The target was a bacterial transcription activator effector binding domain-containing protein from Spirochaetales, possibly a single domain of it.

Target sequence: MSLMIYTLDLRAPFLYSPNLFIDPFSQVIYEEQVACFSLDKETAGTIDPDPANYLGPLLFTGAKPDSENLTLDAEKGCSIPKGLYLFAQLREGPERDLFTAMAIEVQKEGLWRRLDLEPIVYIRTLKEETELVTQVLRPIRSASGQQQ

Starting minibinder sequence: SRELVLKFGEKAIILDVPEDDDDELIEEFREFIQQFEDEFKEYMEEYGEDIHGFLKYLYRLAKEFREKGRPEKFKKVARETIRNFLELLKRFSQ

Predicted complex (target, then binder):
């Protein structure tokens, strides 16, 4: 797979409405959705992880509301917080195997660059006109020993 | 399709599953989810539709792990996923 990987400096969080559960790999979405997966710490530090064991437990899901009058509530919703990420995307619908392959490539790039990667990964799915876009965001920790 | 019935107290969730799915998969999934009956039953009245979607997702996950030859990994991942979802249910109920 040929994947362009960028560093993204997210200056404001992506906010999503409170939704207890949305299928992270749905092929039908309104505008945008997110899911967050944990990664096992040993897997998160491995250059060639086993794809079948890569994604850990789902932490949360969220979506943009389809009502213009809904107010986003960060305490009951979810977000991709501001900060640094490795970022990649493909103009393809979200499938577990596709996302896993993308996330592994992002991890390889981060480890090769010696970045301190957090053991979580976000999938962000966008509806752009008539097609879906699958995005990977892998958070990068700032320098070790950071306070607060 | 065929129906997989999951009971949580006096309420139930019915999943539509493919007719040709393996009976062993269906029964192992049912037995696993029924271990969490007490945890889910208090949320069924208000959050039944959310729990339905969540369990549908878990069924697909169980099926995928089985197809990849890793059925025991499903239970480890699913227990933690269920715990996270139950924590969200608790937060939403406040």
């Amino acid at each position: 797979m040929s994947l362009m990987i960028y560093t993204l400096d997210l200056r404001a969080p992506f906010l999503y409405s409170p939704n207890l559960f949305i299928d992270p790999f749905s092929q039908v979405i309104y505008e945008e959705q997110v899911a967050c997966f944990s990664l096992d710490k040993e897997t998160a530090g491995t250059i060639d992880p086993d794809p079948a064991n890569y994604l850990g437990p789902l932490l949360f899901t969220g979506a943009k509301p389809d009502s213009e009058n809904l107010t986003l509530d960060a305490e009951k919703g979810c977000s991709i917080p501001k900060g640094l990420y490795l970022f990649a995307q493909l103009r393809e619908g979200p499938e577990r195997d596709l996302f896993t392959a993308m996330a592994i490539e992002v991890q390889k790039e981060g480890l090769w660059r010696r970045l301190d990667l957090e053991p979580i990964v976000y999938i962000r799915t966008l509806k752009e006109e008539t097609e879906l876009v699958t995005q990977v965001l892998r958070p990068i920790r700032s320098a070790s020993g950071q306070q607060q | 399709s065929r129906e997989l019935v999951l009971k949580f107290g006096e309420k139930a969730i019915i999943l539509d599953v493919p007719e040709d799915d393996d009976d062993e998969l269906i029964e192992e999934f049912r037995e696993f989810i029924q271990q969490f009956e007490d945890e889910f039953k208090e949320y069924m009245e208000e959050y039944g539709e959310d729990i339905h979607g969540f369990l549908k997702y878990l069924y697909r996950l169980a099926k995928e792990f089985r197809e990849k030859g890793r059925p025991e990994k499903f239970k480890k991942v699913a227990r933690e996923t269920i715990r996270n979802f139950l924590e969200l249910l608790k937060r939403f109920s406040q």

Nothing was tested at the bench; all structures and effects on binding are a model's predictions.

## Candidate 1: F92I

The starting design served as the first reference, the best design so far against which a candidate was compared. F92I replaced a phenylalanine in the binder's second helix that rested against the target's loop residues P18, N19 and L20. The predicted call was weaker binding, and the mutation was dropped. I92 reached only L20, which the binder's L88 now also touched. The shorter, branched side chain probably could not cover the loop as the ring had.

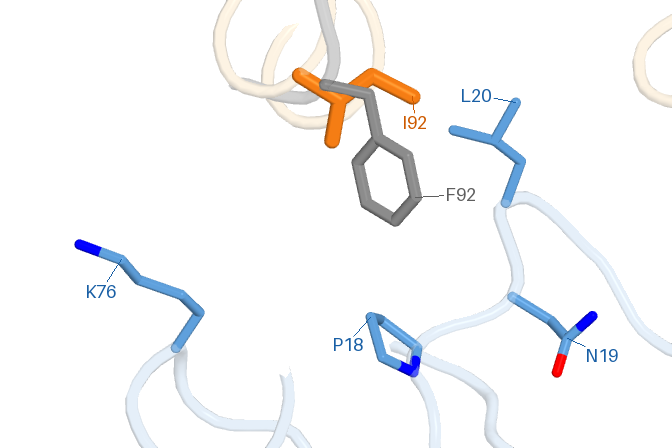
F92I beside target P18, N19, L20 and K76, with the old side chain gray, the new one orange and the target's residues blue. Each close-up shows one of several predicted models, with close polar atoms joined by dashes; the description keeps to bonds found in a majority of the models.

## Candidate 2: D50N, G53K and F65Y

All three mutations lay in the binder's first helix, where D50 lay against target L20, G53 grazed F21 and F65 grazed A52. Edited in this way, the binder was predicted to bind more strongly, and it became the reference. N50 kept the L20 contact, K53 settled against F21, and Y65 lightly touched A52, N53 and L55. Removing a charge beside a leucine may have helped, as may filling the space left by glycine, but no mutation could be credited individually.

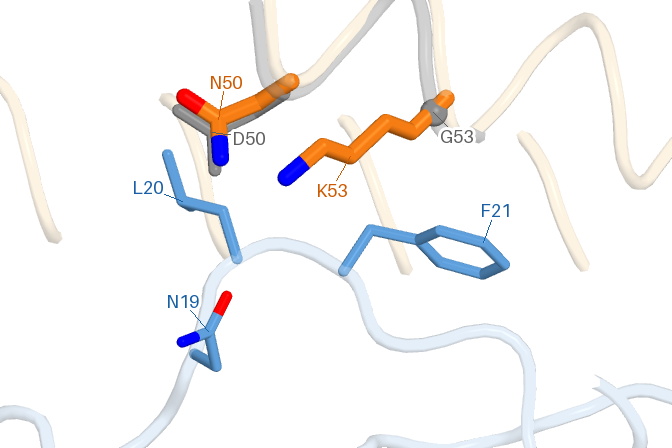
D50N and G53K with target N19, L20 and F21.

## Candidate 3: V77A

V77A trimmed a valine in the binder's second helix that sat against target P57. As far as predicted binding went, it was highly detrimental and was discarded. The model could no longer place the binder reliably. Valine's methyl groups suit the nonpolar ring of proline, and alanine was probably too short to supply that packing.

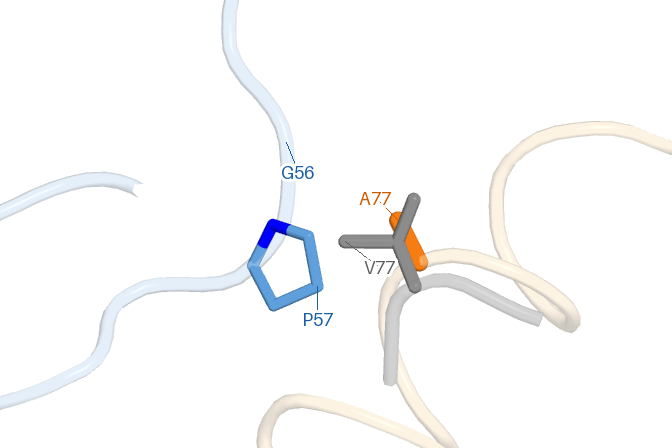
V77A with target G56 and P57.

## Candidate 4: Y47N

Y47N put a small amide in place of a first-helix tyrosine that leaned on target L20. The computed call was an improvement, and this candidate became the reference. N47 made no lasting contact with the target, and the binder's F85, L89 and F92 also lost L20, but its N50 gained a hydrogen bond to the backbone of target F21. Removing the bulky ring may have let this loop settle into a more favorable position.

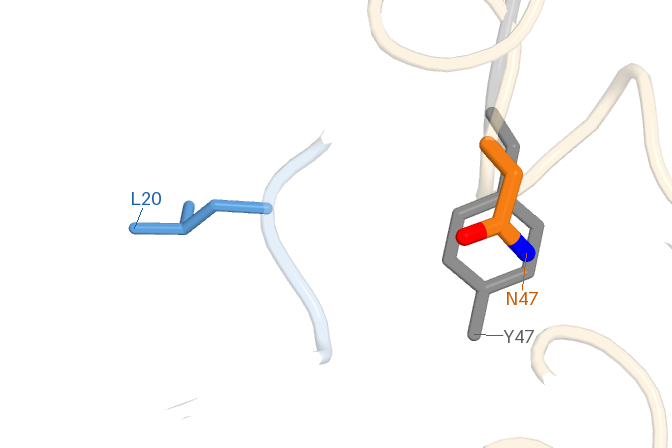
Y47N with target L20.

## Candidate 5: T81N

In the reference, T81 of the second helix only brushed target P57 and L58. With T81N, the binder was expected to bind much less strongly, and the reference stood. N81 itself packed against P57 and hydrogen-bonded to the L58 backbone, while the binder's F92 regained L20. However, the binder's R70 lost target N53, V77 lost P57 and L88 lost F60. The larger side chain seemed to make its own contacts at the expense of the surrounding fit.

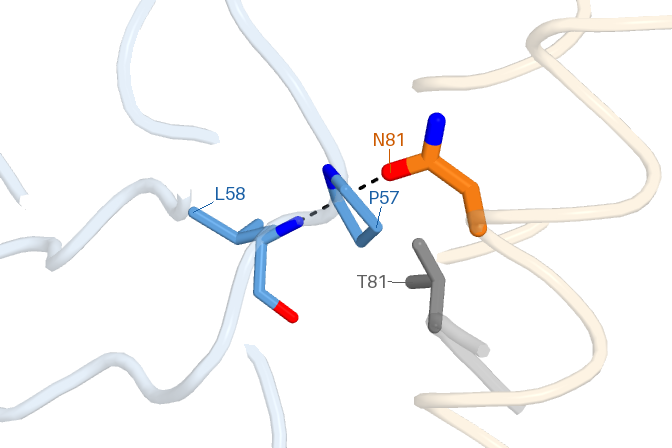
T81N with target P57 and L58.

## Candidate 6: Y65F, R70K and F92H

The binder's Y65 lightly touched target A52, N53 and L55. Its loop residue R70 formed a salt bridge with target D50 and lay against N53, while F92 covered P18, N19 and K76. For predicted binding, the combination was detrimental and was not kept. K70 preserved the salt bridge and packed against A52 and N53, but F65 grazed only A52 and H92 only N19. Lost coverage at position 92 would agree with F92I, although the three effects could not be separated.

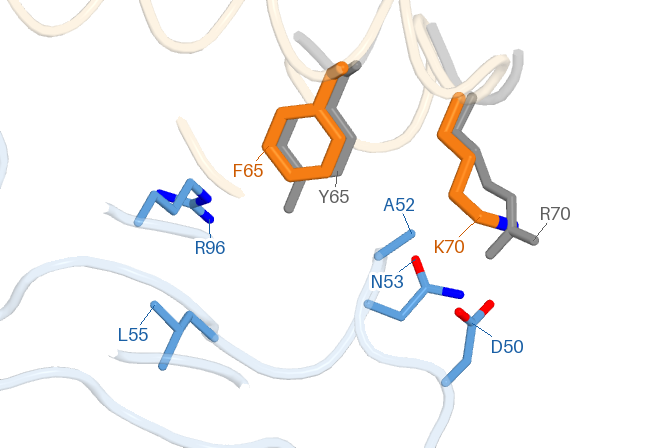
R70K and Y65F with target D50, A52, N53, L55 and R96.

## Candidate 7: T81S

T81S removed a methyl group from the second-helix threonine that skimmed target P57 and L58. The predicted call was no appreciable difference, and threonine was retained. S81 hydrogen-bonded to the L58 backbone, while the binder's V77 lost its packing against P57. Taken with T81N, this suggested room for a small hydroxyl-bearing residue but not for a longer amide.

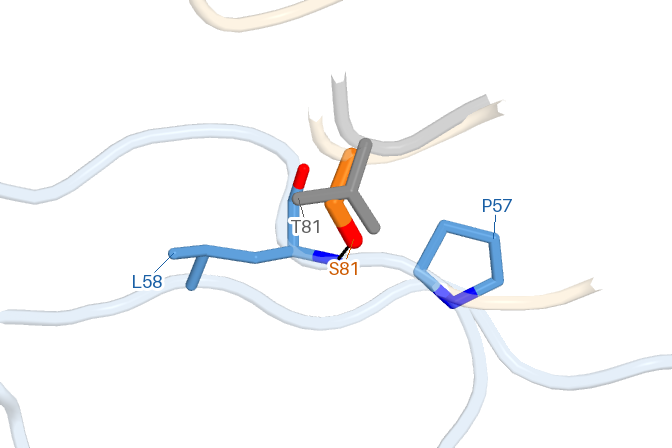
T81S with target P57 and L58.

## Candidate 8: Y57L

Y57, in the binder's first helix, lay against target F21, D23, P24 and L58 and hydrogen-bonded to R96. Given Y57L, the binder was predicted to bind far less strongly, and the mutation was rejected. No dependable binding arrangement emerged. Leucine remained hydrophobic but lacked both the flat ring and the hydroxyl, and either loss might have been responsible.

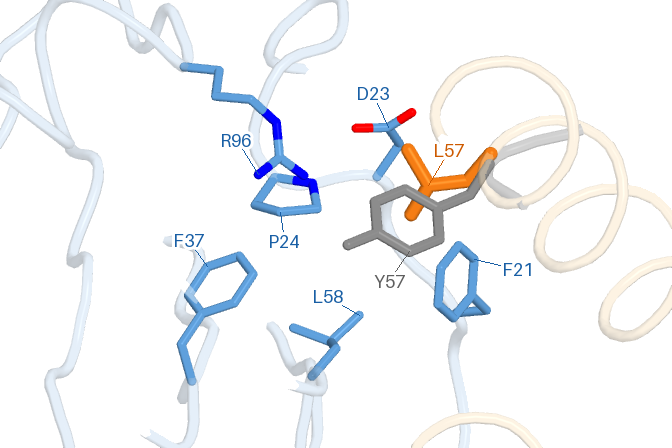
Y57L, overlaid on the reference's pose, with target F21, D23, P24, F37, L58 and R96.

## Candidate 9: F85H

F85H exchanged a second-helix phenylalanine, packed against target F21, for a smaller and more polar ring. In terms of modelled binding, it was severely detrimental and was set aside. The binder's position on the target became uncertain. Histidine's nitrogens need hydrogen-bonding partners, which the face of a phenylalanine would be poorly suited to provide.

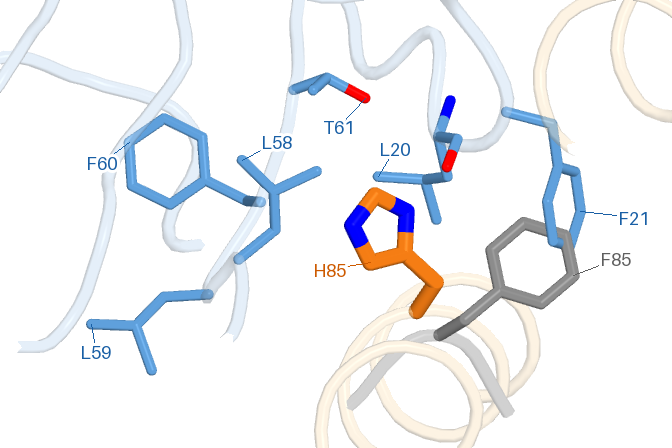
F85H with target L20, F21, L58, L59, F60 and T61.

## Candidate 10: Y57F

Y57F removed only the hydroxyl from the tyrosine that contacted target F21, D23, P24 and L58 and hydrogen-bonded to R96. The predicted call was stronger binding, making this the new reference. F57 kept the packing and gave up the bond to R96, while the binder's R60 gained a hydrogen bond to the backbone of target F25. The hydroxyl was thus dispensable, and the result with leucine most likely reflected loss of the ring.

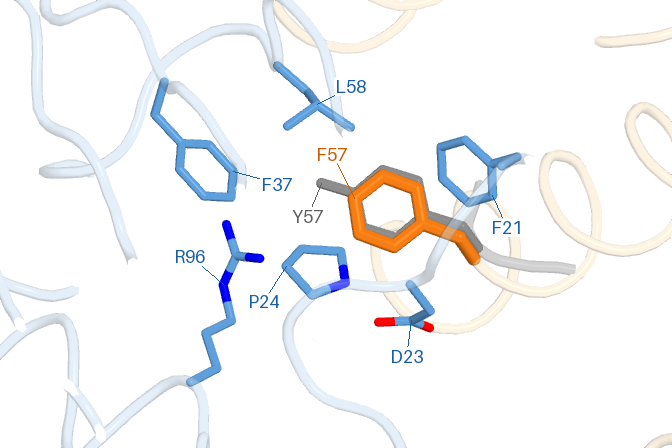
Y57F with target F21, D23, P24, F37, L58 and R96.

## Candidate 11: F85S

F85S placed a small polar residue where the binder's phenylalanine met target F21. So edited, the binder was expected to bind much more weakly, and F85 was kept. S85 still touched F21, as the binder's F40 and N50 now did. N50 also formed a different hydrogen bond with N19, but lost its bonds to the N19 and F21 backbone and its packing against L20. As with histidine, the absence of a large nonpolar ring probably deprived F21 of proper support.

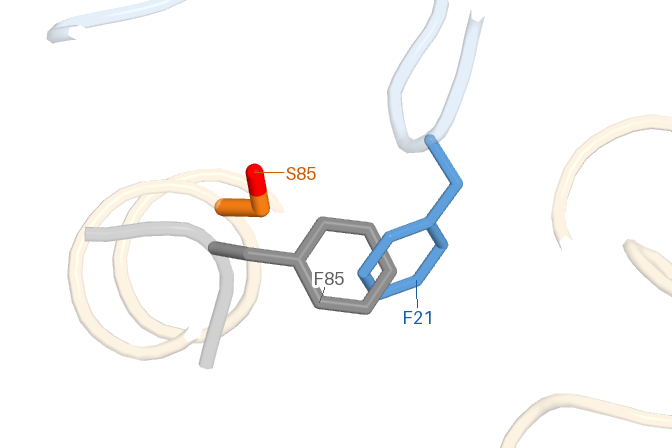
F85S with target F21.

## Candidate 12: E49P, R60L and R91Q

In the binder's first helix, E49 rested on target L20, and R60 formed a salt bridge with D23 and a hydrogen bond to the F25 backbone. R91, in the second helix, grazed K76. As far as computed binding went, the set was strongly detrimental and was abandoned. None of the new residues held a steady contact, and the binder shifted. Its F92 met target K76, while N50 lost its hold on N19, L20 and F21. Leucine could not replace arginine's polar bonds, and proline may have disturbed the helix beside N50, but their shares were unresolved.

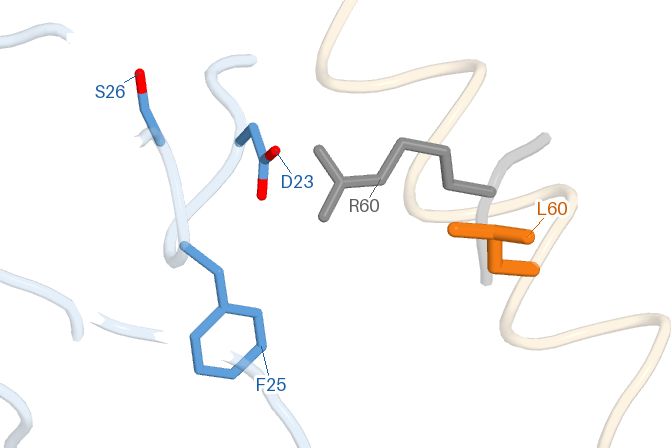
R60L with target D23, F25 and S26.

## Candidate 13: N50D, F57V and R70Y

The binder's N50 bonded to the backbone of target N19 and F21 and touched L20. F57 lay against F21, D23, P24 and L58, and R70 paired with target D50 and touched N53. The predicted call was far weaker binding, so none of these mutations was carried forward. The model found no convincing placement. Each was a plausible cause, since aspartate lacks asparagine's hydrogen-bond donor, valine lacks a ring, and tyrosine cannot form a salt bridge.

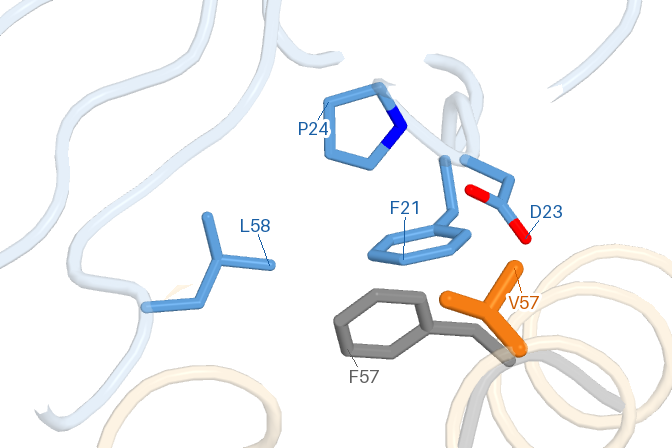
F57V from the triple mutant, overlaid on the reference's pose, with target F21, D23, P24 and L58.

## Candidate 14: F57V

F57V was next made alone, shortening the first-helix residue that spanned target F21, D23, P24 and L58. With this single mutation, the binder was predicted to bind far less strongly, and the reference was unchanged. Again there was no reliable placement, probably because valine could not reach across the patch. F57V was therefore enough to account for the preceding result, leaving the effects of N50D and R70Y unknown.

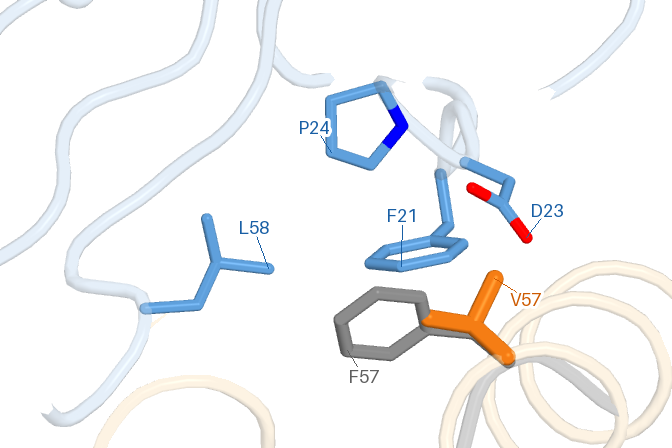
F57V alone, overlaid on the reference's pose, with target F21, D23, P24 and L58.

## Candidate 15: L88V

L88V shortened a second-helix leucine that packed against F60 in a target strand. For modelled binding, it was detrimental and was not adopted. V88 touched L20 instead, as did the binder's F92. Elsewhere, the binder's N50 lost its bond to the N19 backbone, F57 lost D23, and R60 lost its bond to F25. Leucine's reach to target F60 may have helped keep both helices aligned on the target.

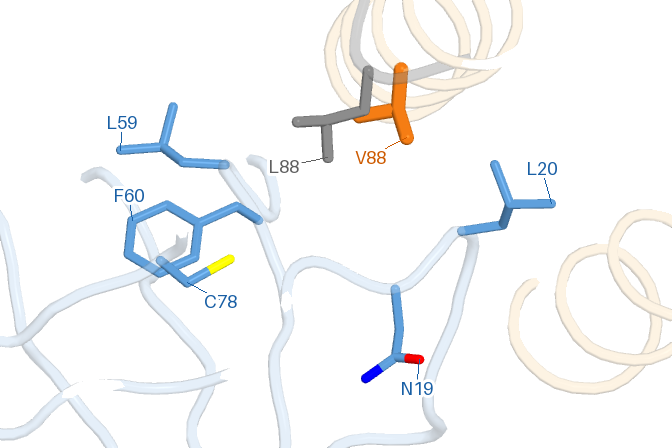
L88V with target N19, L20, L59, F60 and C78.

## Candidate 16: L61Q

L61Q introduced a polar amide at a first-helix leucine that made only glancing contact with target R96. The computed call was much weaker binding, and leucine stayed. The binder could not be positioned with confidence. So slight a contact did not explain the loss; L61 may instead have supported the binder's own fold.

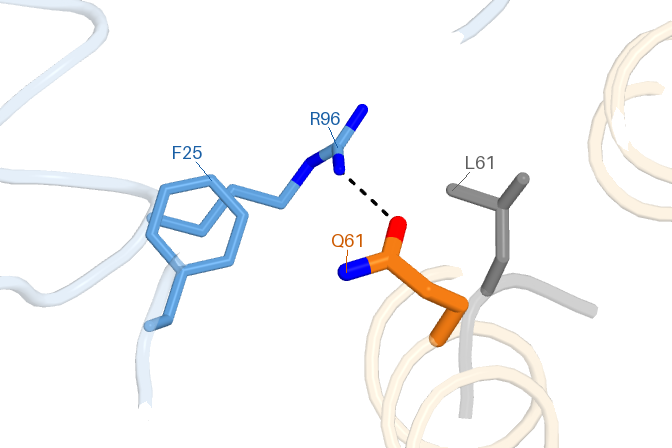
L61Q with target F25 and R96.

## Candidate 17: F57I

F57I put a branched aliphatic side chain in place of the ring that lay against target F21, D23, P24 and L58. Carrying this mutation, the binder was expected to bind far less strongly, and it did not replace the reference. As with leucine and valine, no trustworthy placement was found. Hydrophobicity alone appeared insufficient, since only the aromatic residues tried here sustained the modelled complex.

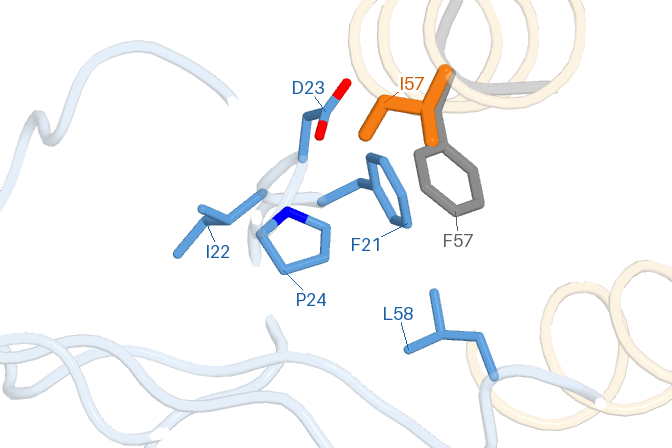
F57I, overlaid on the reference's pose, with target F21, I22, D23, P24 and L58.

## The final design and the target's preferences

Candidate 10 was the best overall, carrying Y47N, D50N, G53K, Y57F and F65Y. It was predicted to bind far better than the starting design, and its interface was modelled with confidence.

Final sequence: SRELVLKFGEKAIILDVPEDDDDELIEEFREFIQQFEDEFKEYMEENGENIHKFLKFLYRLAKEYREKGRPEKFKKVARETIRNFLELLKRFSQ

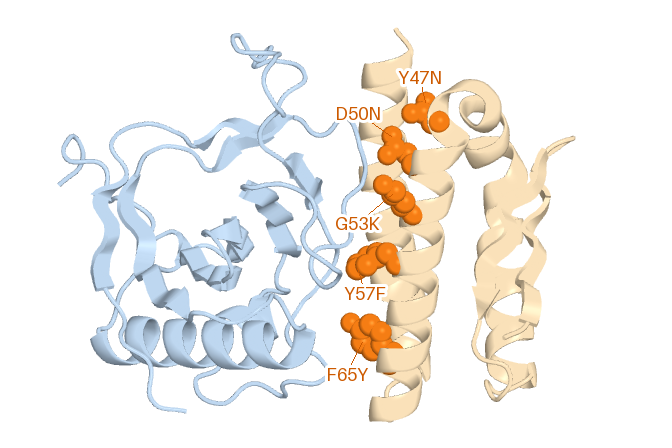
The whole final complex, with the target pale blue, the binder pale orange and the side chains that differ from the start shown as orange spheres.

The predictions favored an interface built around the target's F21, with aromatic rings on both binder helices. Position 57 did best with phenylalanine, spanning F21, D23, P24 and L58, while position 85 needed its nonpolar ring against F21. Valine at 77, leucine at 61, leucine at 88 against target F60, and phenylalanine at 92 against P18 and N19 were each preferred to the replacements tried. Position 81 accepted threonine or serine beside the L58 backbone, and position 47 did better with asparagine than with tyrosine.

Polar contacts surrounded this core. The binder's N50 and Y65 bonded to the target's backbone, and its R60, E64, K68 and R70 paired with target D23, R96, D97 and D50, respectively, although none of these binder residues was tested alone. The predictions argued against aliphatic residues at 57, polar residues at 61 or 85, smaller side chains at 77, 88 or 92, and asparagine at 81, whose new contacts came at its neighbors' expense.